# Shaping a nanobody against a Big-1 domain protein

Target sequence: MNRENNLYNSRNWAKYLLILFVFIGIQSCYKPKSTIATITVLNDSNNSPVSGATVRLFYEDPTGINTSIIDVQNETTSEGIVNFDFSEYYKDGQAGFAVLDIEVNNTFVGVVQIEERTTTEKTVYL

Starting nanobody: QVQLQESGGGLVQAGGSLRLSCAASGTIPSNYRRGWYRQAPGKQREWVAGINRYGYTFYADFVKGRFTISRDNAKNTVFLQMNSLKPEDTAVYYCNRLLHIFSPGDDPWGKGTQVTVSS

The two are predicted to dock like this:
């Protein structure tokens, strides 16, 4: 009967599609190490975490001609922590490190050096 | 192009002091970010100290407390005052701009200045 043949053909196609999907999924699970900066912001007076603080990581280019610059910001959690992922800056032979200025709520508090394929941890005080 | 010239190196006994100079020429502002680096024989070049345009100073952990970076904007010169020197500080010291470091050779390195600390 035509309906039963269509069902068998459909089930066979689904098996092949499922197998192909599994192979594609397995091949895409492997990733290289990330490049991360983890910034912790504490109150200088009592070392308590500073929540909701705006952390900016950047370097200055006073010439204005460099189109590949770093200038990123995000807010700290209730634990005073914020993470920055720089992994896309270190693809296809983009090797090295960057020294970035750290501002918290528009106030300079220090610098961080990030290096390819590492997690750098830095604590700063307000 | 920016040209940076290091000077002030020499031979010194452990516990001694040296003051390195980095004179810049060319068209960059005198308050550009600049840094000191060093390279010992057979080792990779490593960052030592830096100063940003606001005059804020920052140091690698291994030299904090012994070295002081400063700047004279009128002379377009950055200094590294090195105190309490140890034999492991023996290296060629380089200055460079801390402009951008994602690509090797963004700025050419100078000849550097040799610092030798004897025990």
């Amino acid at each position: 009967m035509n309906r039963e043949n269509n069902l068998y053909n459909s089930r066979n196609w689904a098996k092949y599609l499922l197998i192909l999907f599994v192979f594609i999924g397995i091949q895409s699970c492997y990733k290289p190490k990330s490049t991360i900066a983890t910034i912790t912001v504490l109150n200088d007076s009592n070392n308590s975490p500073v929540s909701g603080a705006t952390v900016r990581l950047f370097y200055e280019d006073p010439t204005g001609i460099n189109t590949s610059i770093i200038d990123v910001q995000n807010e700290t959690t209730s634990e005073g922590i914020v993470n920055f992922d720089f992994s896309e800056y270190y693809k296809d032979g983009q090797a090295g490190f960057a020294v970035l200025d750290i501002e918290v709520n528009n106030t300079f508090v220090g610098v961080v050096q990030i290096e390819e394929r590492t997690t750098t941890e830095k604590t700063v005080y307000l | 192009q920016v040209q940076l010239q290091e000077s002030g190196g020499g031979l010194v006994q452990a516990g001694g002091s040296l003051r390195l100079s980095c004179a810049a020429s060319g068209t960059i502002p005198s308050n550009y970010r600049r840094g000191w680096y060093r390279q010992a024989p057979g080792k990779q070049r490593e960052w030592v100290a830096g100063i940003n345009r606001y005059g804020y100073t920052f140091y690698a952990d291994f030299v904090k407390g012994r070295f002081t970076i400063s700047r004279d904007n009128a002379k377009n010169t950055v200094f590294l005052q090195m105190n309490s020197l140890k034999p492991e500080d023996t290296a060629v010291y380089y200055c460079n701009r801390l402009l951008h470091i994602f690509s090797p050779g963004d700025d050419p390195w100078g000849k550097g200045t040799q610092v030798t600390v004897s025990s």

The target was a Big-1 domain-containing protein from a Crocinitomicaceae bacterium, possibly just one domain of it, and the binder was a 119-residue nanobody. Numbering runs sequentially along each chain and follows no antibody scheme.

The site consisted mostly of strands and loops. In the nanobody's first binding loop, CDR1, Tyr32 rested on target Pro62, while Arg33 formed a salt bridge with target Asp101. CDR2 paired Arg53 with target Glu60 and laid aromatic rings on target Val99, Phe108 and Val111. CDR3 reached a patch that included target Tyr59, Ile70 and Phe97.

Nothing here was measured: all structures and binding effects are computational predictions. Each trial mutated the best design so far, called the parent.

## The loops around target Tyr59 and Phe108

Trial 1 made R33N+F102I. Besides its salt bridge, binder Arg33 had touched target Tyr59 and hydrogen-bonded to the backbone of target Val99. Binder Phe102 had nestled against target Ile70, Tyr89, Tyr90 and Ala98. After these mutations, predicted affinity was lower, and no reliable pose emerged. A short, neutral asparagine cannot replace arginine's salt bridge, which may explain part of the drop.

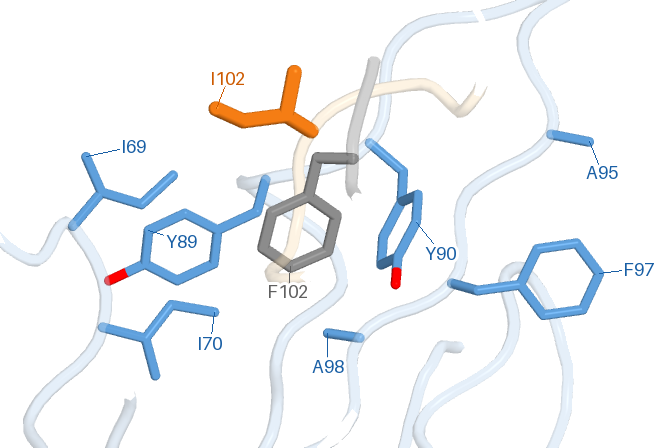
F102I is shown near target Ile70, Tyr89, Tyr90 and Ala98, with the old side chain gray, the new one orange and target residues blue. The close-ups each come from a single predicted structure, whose polar contacts are dashed; the discussion ignores those that don't recur across predictions.

Trial 2 tested Y56I+L99I. Binder Tyr56 had leaned on target Phe108, while Leu99 only grazed target Tyr59. The pair made modelled binding weaker and left the nanobody's placement uncertain. Losing the aromatic contact was a plausible cause, although either mutation could have contributed.

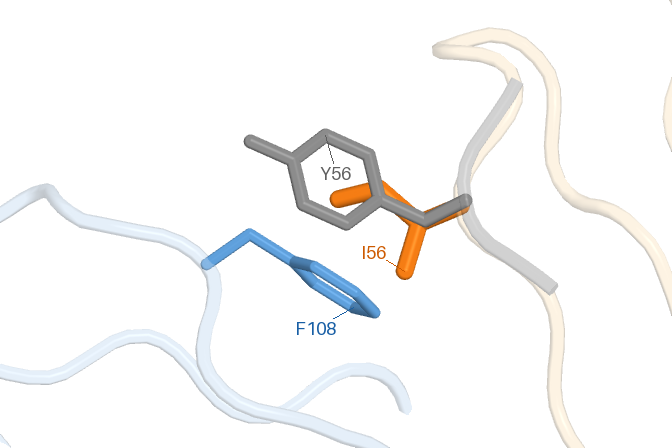
Y56I is shown beside target Phe108, with the variant laid onto the parent's pose.

Trial 3 combined Y32L+R33N, replacing the ring on target Pro62 and the arginine paired with target Asp101. When these went into the binder, computed affinity fell, with no dependable structure to inspect. Both variants containing R33N had now lost ground, suggesting a role for the arginine without isolating it.

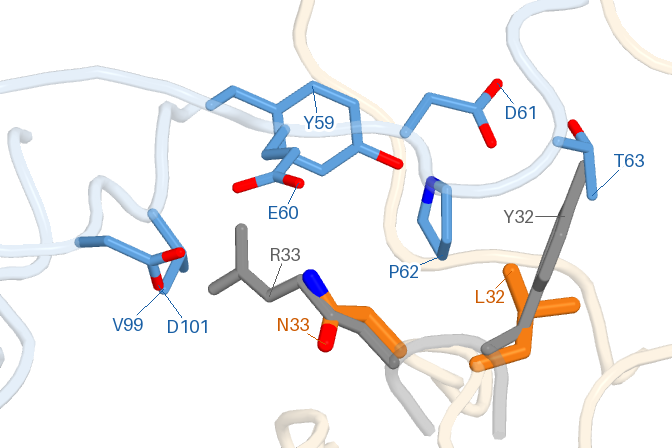
Y32L+R33N is shown with target Tyr59, Pro62, Val99 and Asp101.

## CDR3 and the target surface from Tyr59 to Ile70

Trial 4 introduced H100P+F102V into the still unchanged starting design. Binder His100 had touched target Tyr59, and Phe102 had occupied the patch around target Ile70 and Tyr90. Predicted affinity improved over the parent, and both mutations were carried forward.

Binder Pro100 lay against target Tyr59 and Ile70, and its backbone hydrogen-bonded to target Tyr90. Val102 found no lasting partner. Elsewhere, Pro29 met target Thr63, Tyr32 hydrogen-bonded to target Asn66, and framework Trp47 reached target Val99. Proline restricts the backbone, so it may have favored a loop shape that seated the nanobody better, but the valine could also have helped.

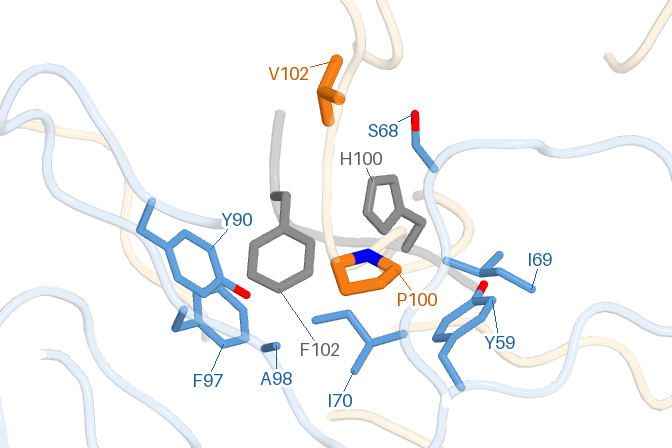
H100P+F102V is shown with target Tyr59, Ile70, Tyr90 and Phe97.

Trial 5 made S103D+P104Q. Binder Ser103 had hydrogen-bonded to target Ser68, whereas Pro104 had no persistent contact. The prediction was that introducing this pair would weaken binding. Neither new residue engaged the target steadily. Tyr32 also lost its bond to target Asn66, and Arg97 and Leu99 lost contacts with target Tyr59. Removing the serine's bond or the proline's rigidity might have shifted the loop.

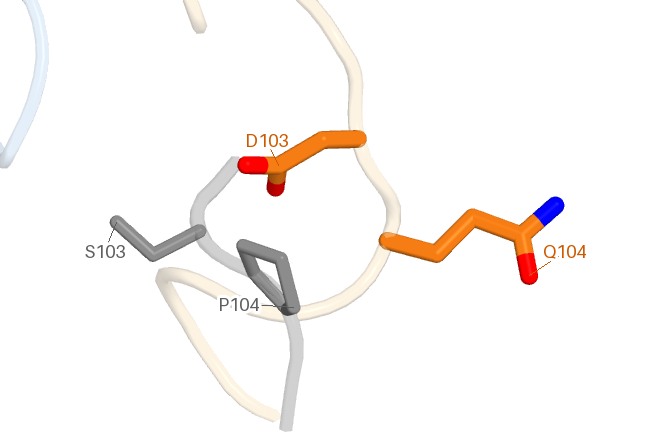
S103D+P104Q is shown with the parent laid onto the new pose and no target residue close enough to draw.

Trial 6 tried S103D+D106L, changing the same serine along with Asp106, which had no regular target partner. There was reason to expect weaker binding from this variant. Neither replacement made a lasting contact, and the bond to target Ser68 disappeared again. So did the bonds from Tyr32 to target Asn66 and Arg97 to target Tyr59, plus Ile101's contact with target Ile70. The repeated losses suggested that Ser103 helped support this particular pose.

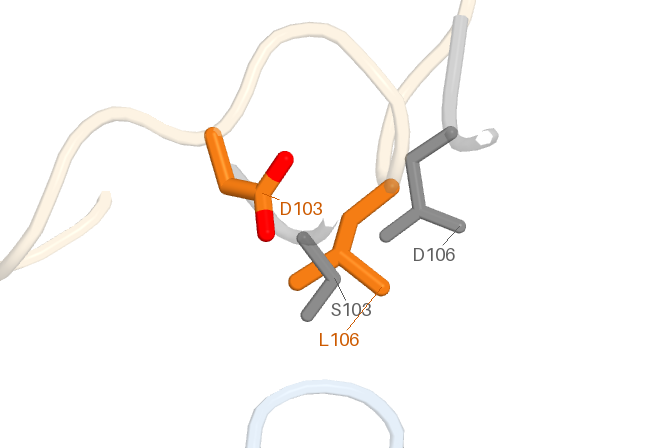
S103D+D106L is shown with the parent laid onto the new pose and no target residue within drawing range.

Trial 7 paired L99G+D106L. Binder Leu99 had rested against target Tyr59 and Asn66, while Asp106 had no steady contact. After the change, predicted affinity was higher, and this variant became the parent.

Gly99 only brushed target Tyr59, and Leu106 skimmed target Tyr59 and Asn66. The gains lay elsewhere: Pro100 formed a backbone-to-backbone hydrogen bond with target Val99, and Arg33 packed against that valine. Leu98 replaced Arg97 in making a backbone bond to target Tyr59, while Trp47 left target Val99 and Gln113. Glycine's flexibility may have let CDR3 align with the target strand, though L99G was never tested alone.

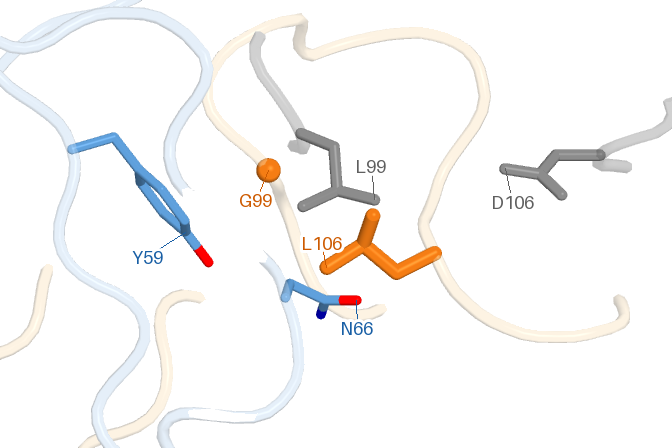
L99G+D106L is shown with target Tyr59 and Asn66.

## The target's Pro62 loop and Phe108 face

Trial 8 made N31H+L106R at the interface's fringe. Binder Asn31 had grazed target Pro62, and Leu106 had lightly touched target Tyr59 and Asn66. The mutations made computed binding much weaker, with no trustworthy pose. Such light contacts did not explain so large a loss.

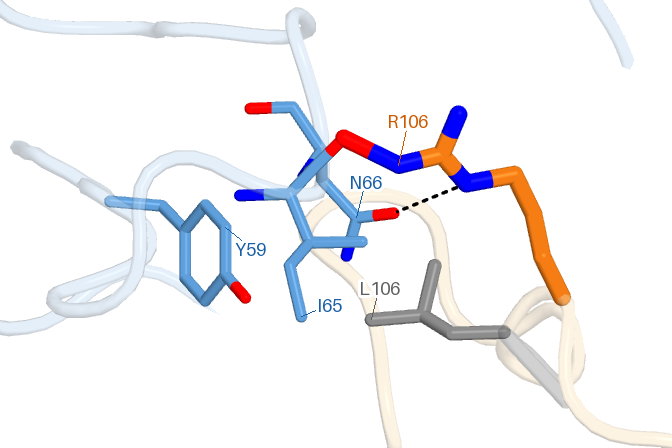
L106R is shown near target Tyr59, Ile65 and Asn66.

Trial 9 tested Y54F+L98S. Binder Tyr54 had hydrogen-bonded to target Glu103 and leaned on target Phe108, while Leu98's backbone bonded to target Tyr59. With these mutations in the binder, predicted affinity fell sharply.

Phe54 kept the ring contact but lacked the hydroxyl needed for the hydrogen bond. Ser98 merely brushed target Tyr59, and Tyr32 lost its bond to target Asp61 and its contact with target Thr63. The missing hydrogen bonds probably mattered. Even a backbone bond can depend on a side chain to hold it in position.

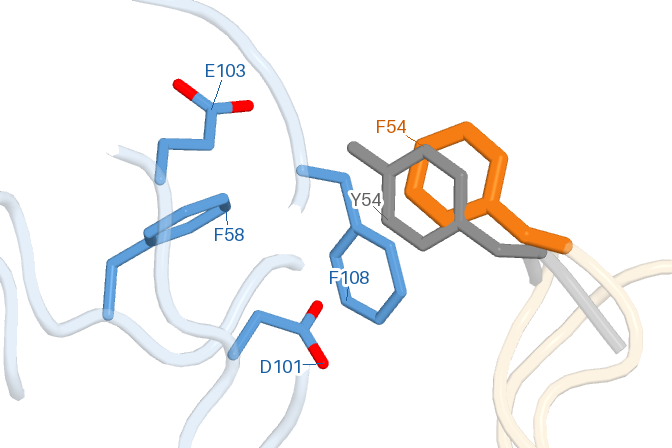
Y54F is shown with target Phe58, Asp101, Glu103 and Phe108.

Trial 10 introduced Y56A+L98F. Binder Tyr56 had covered target Phe108, Gly110 and Val111, and Leu98 had supplied the backbone bond to target Tyr59. Modelled affinity was greatly diminished versus the parent, and the complex could not be placed reliably. Alanine was probably too small to cover that surface, while phenylalanine may have crowded the base of CDR3.

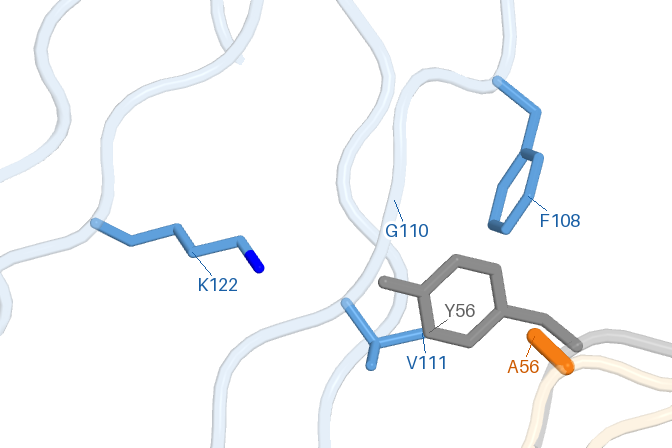
Y56A is shown with target Phe108, Gly110, Val111 and Lys122.

Trial 11 combined Y54M+L106Y, replacing the tyrosine that met target Glu103 and Phe108 and the leucine beside target Tyr59 and Asn66. Introducing them was predicted to weaken binding greatly. No convincing pose resulted. Methionine offers neither a ring nor a hydroxyl, a possible cause, although added bulk at binder position 106 could also have hurt.

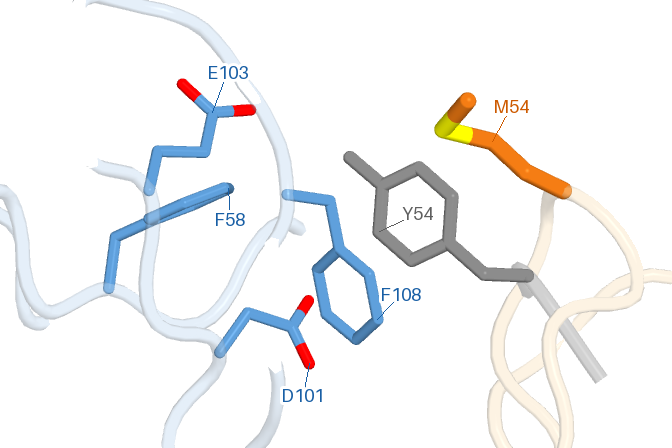
Y54M is shown near target Asp101, Glu103 and Phe108.

Trial 12 made Y32Q+P100I. Binder Tyr32 had hydrogen-bonded to target Tyr59 and Asp61 while lying along target Asp61, Pro62 and Thr63. Pro100 had touched target Tyr59 and Ile69 and bonded to the backbone of target Val99. The calculations gave reason to expect much weaker binding, and they settled on no clear arrangement. Glutamine can hydrogen-bond but lacks a broad ring, and isoleucine lacks proline's backbone restraint, so either could have loosened the fit.

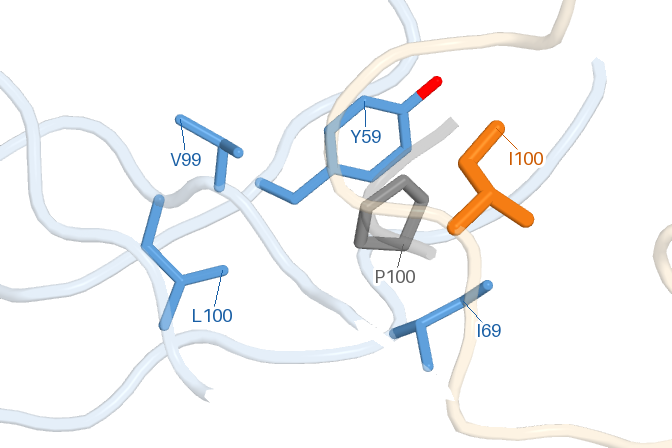
P100I is shown with target Tyr59, Ile69, Val99 and Leu100.

Trial 13 tried Y32E+F58L, changing that same CDR1 tyrosine and binder Phe58, which had sat on target Val99 and Val111. Afterward, predicted affinity was far lower and the pose was unresolved. Glutamate may have been repelled by target Glu60 and Asp61, and leucine may have covered the valines less fully.

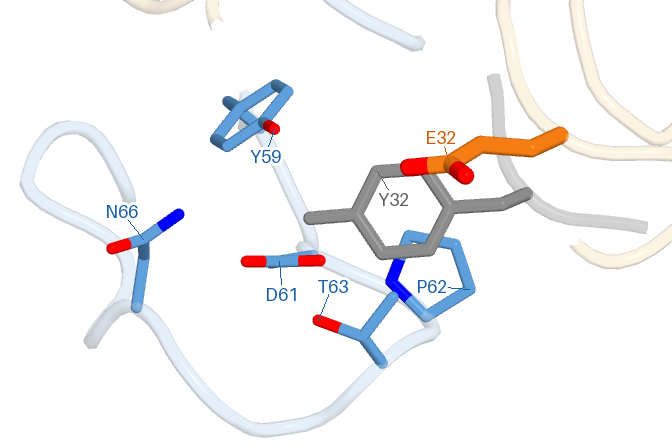
Y32E is shown with target Tyr59, Asp61, Pro62 and Thr63.

Trial 14 tested Y54R+P100S. Binder Tyr54 had engaged target Glu103 and Phe108, and Pro100 had met target Tyr59, Ile69 and Val99. The pair made modelled binding weaker.

Arg54 still lay on target Phe108 but made no bond to target Glu103, despite their opposite charges. Ser100 retained the backbone bond and the contact with target Tyr59, but left target Ile69. Tyr32 lost its hydrogen bonds to target Tyr59 and Asp61, along with its packing on the latter, suggesting that the disturbance had spread to CDR1.

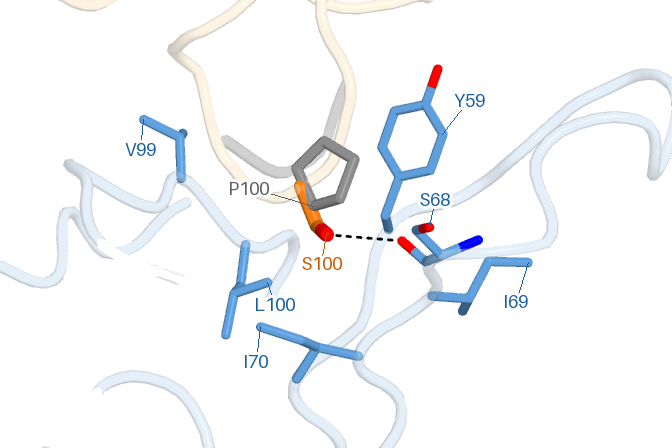
P100S is shown with target Tyr59, Ile69, Ile70 and Val99.

Trial 15 paired Y56V+L98S, replacing the ring over target Phe108, Gly110 and Val111 and the leucine whose backbone bonded to target Tyr59. When both went in, computed affinity fell steeply, leaving no reliable pose. Isoleucine, alanine and valine at binder position 56 had all accompanied losses, consistent with a preference for a broad ring, though each came with a second mutation.

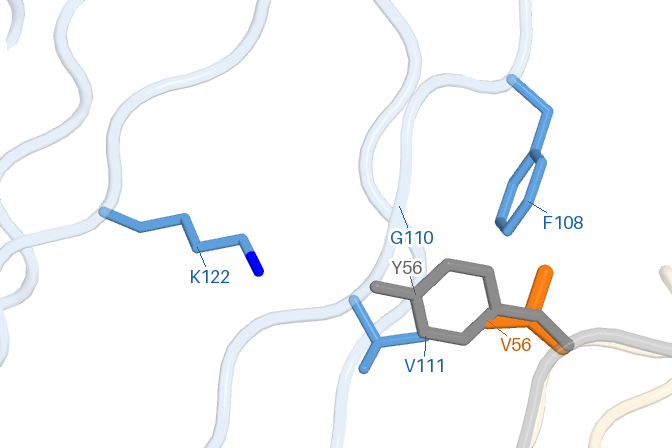
Y56V is shown near target Phe108, Gly110 and Val111, with the variant laid onto the parent's pose.

## The interface rim and the target strand at Phe97

Trial 16 introduced T57G+S103D into the parent from trial 7, where neither Thr57 nor Ser103 steadily touched the target. Predicted affinity improved over that parent, and both mutations were kept.

The new residues also lacked lasting contacts. Binder Asn31 settled onto target Pro62, while Tyr32 lost its bond to target Tyr59, changes that did not clearly explain the gain. Unlike in trials 5 and 6, Ser103 had no hydrogen bond to give up, which may have made aspartate easier to accommodate.

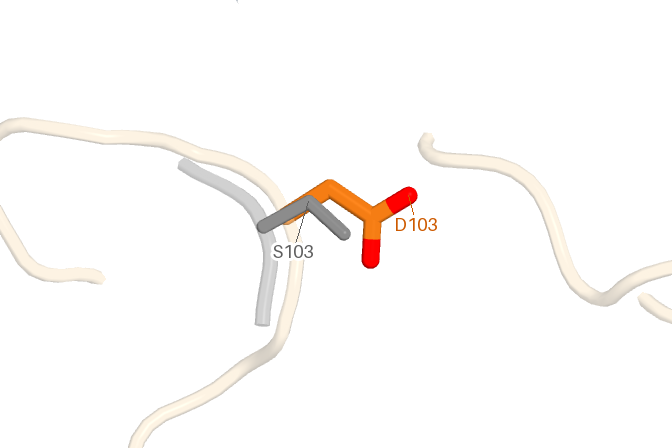
S103D is shown with no target residue near enough to draw.

Trial 17 made V102F+L106D, restoring two starting residues. Binder Val102 had touched target Phe97 and Val99 and made a backbone-to-backbone hydrogen bond with the former. Leu106 had grazed target Tyr59. With this pair introduced, binding was expected to weaken greatly.

Phe102 contacted target Phe97, Ala98 and Val99, but without the backbone bond, and Asp106 had no steady partner. Pro100 lost its bond to target Val99, and Ile101 left target Ala98. The larger ring may have pushed CDR3 out of alignment with the strand, though the restored charge could share the blame.

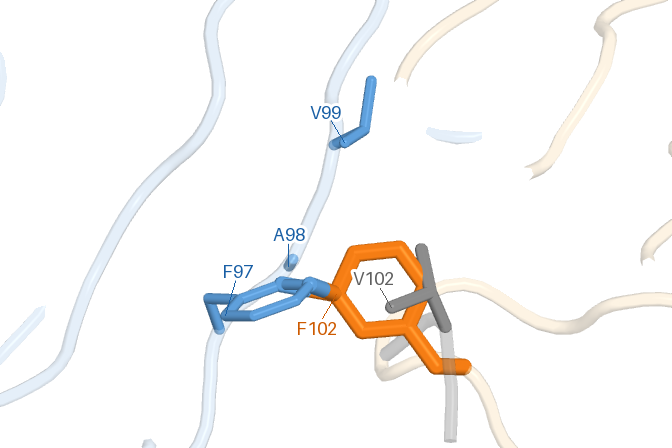
V102F is shown with target Phe97, Ala98 and Val99.

Trial 18 tested P100Y+V102A. Binder Pro100 had rested on target Tyr59 and bonded to target Val99, while Val102 had engaged target Phe97 and Val99. There was reason to expect far weaker binding.

Tyr100 kept the backbone bond and spread across target Tyr59, Ser68, Ile70 and Ala98. However, Ala102 retained only its packing on target Phe97, Ile101 left target Ala98, and Tyr32 lost its bond to target Asp61. Broader contact at one position apparently could not offset a poorer fit elsewhere.

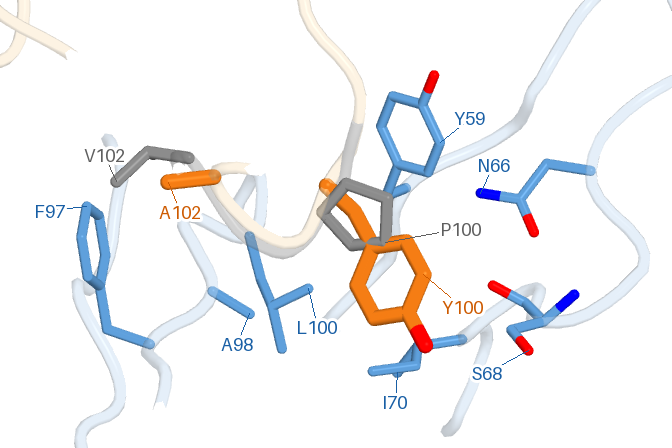
P100Y+V102A is shown with target Tyr59, Ser68, Ile70, Phe97 and Ala98.

## The whole interface

The best design came from trial 16 and carried T57G+L99G+H100P+F102V+S103D+D106L. Its predicted binding was far stronger than the starting design's, with moderate confidence in the modelled interface.

Final nanobody: QVQLQESGGGLVQAGGSLRLSCAASGTIPSNYRRGWYRQAPGKQREWVAGINRYGYGFYADFVKGRFTISRDNAKNTVFLQMNSLKPEDTAVYYCNRLGPIVDPGLDPWGKGTQVTVSS

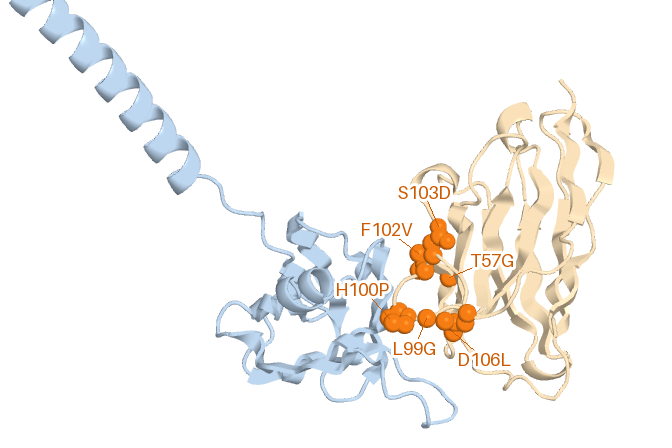
The final complex is shown with the target pale blue, the binder pale orange and side chains that differ from the start as orange spheres.

The predictions favored a CDR3 that paired its backbone with the target strand, binder Pro100 with target Val99 and Val102 with target Phe97. Around them, flexible Gly99 followed Leu98, whose backbone bonded to target Tyr59, and hydrophobic Ile101 covered target Gly96 and Ala98.

They also favored positive or hydrogen-bonding partners for the target's acids: Arg33 and Asn52 for target Asp101, and Arg53 for target Glu60. Tyrosines at binder positions 32 and 54 combined packing with hydrogen bonds to target Asp61 and Glu103, respectively. Aromatic residues at binder positions 56 and 58 covered the face formed by target Val99, Phe108 and Val111.

Because mutations came in pairs, preferences at single positions remain inferences. Within that limit, the predictions argued against trimming those aromatic rings, removing Arg33's charge, putting an acid at binder position 32, or replacing Leu98, Pro100 or Val102 once CDR3 had paired with the strand.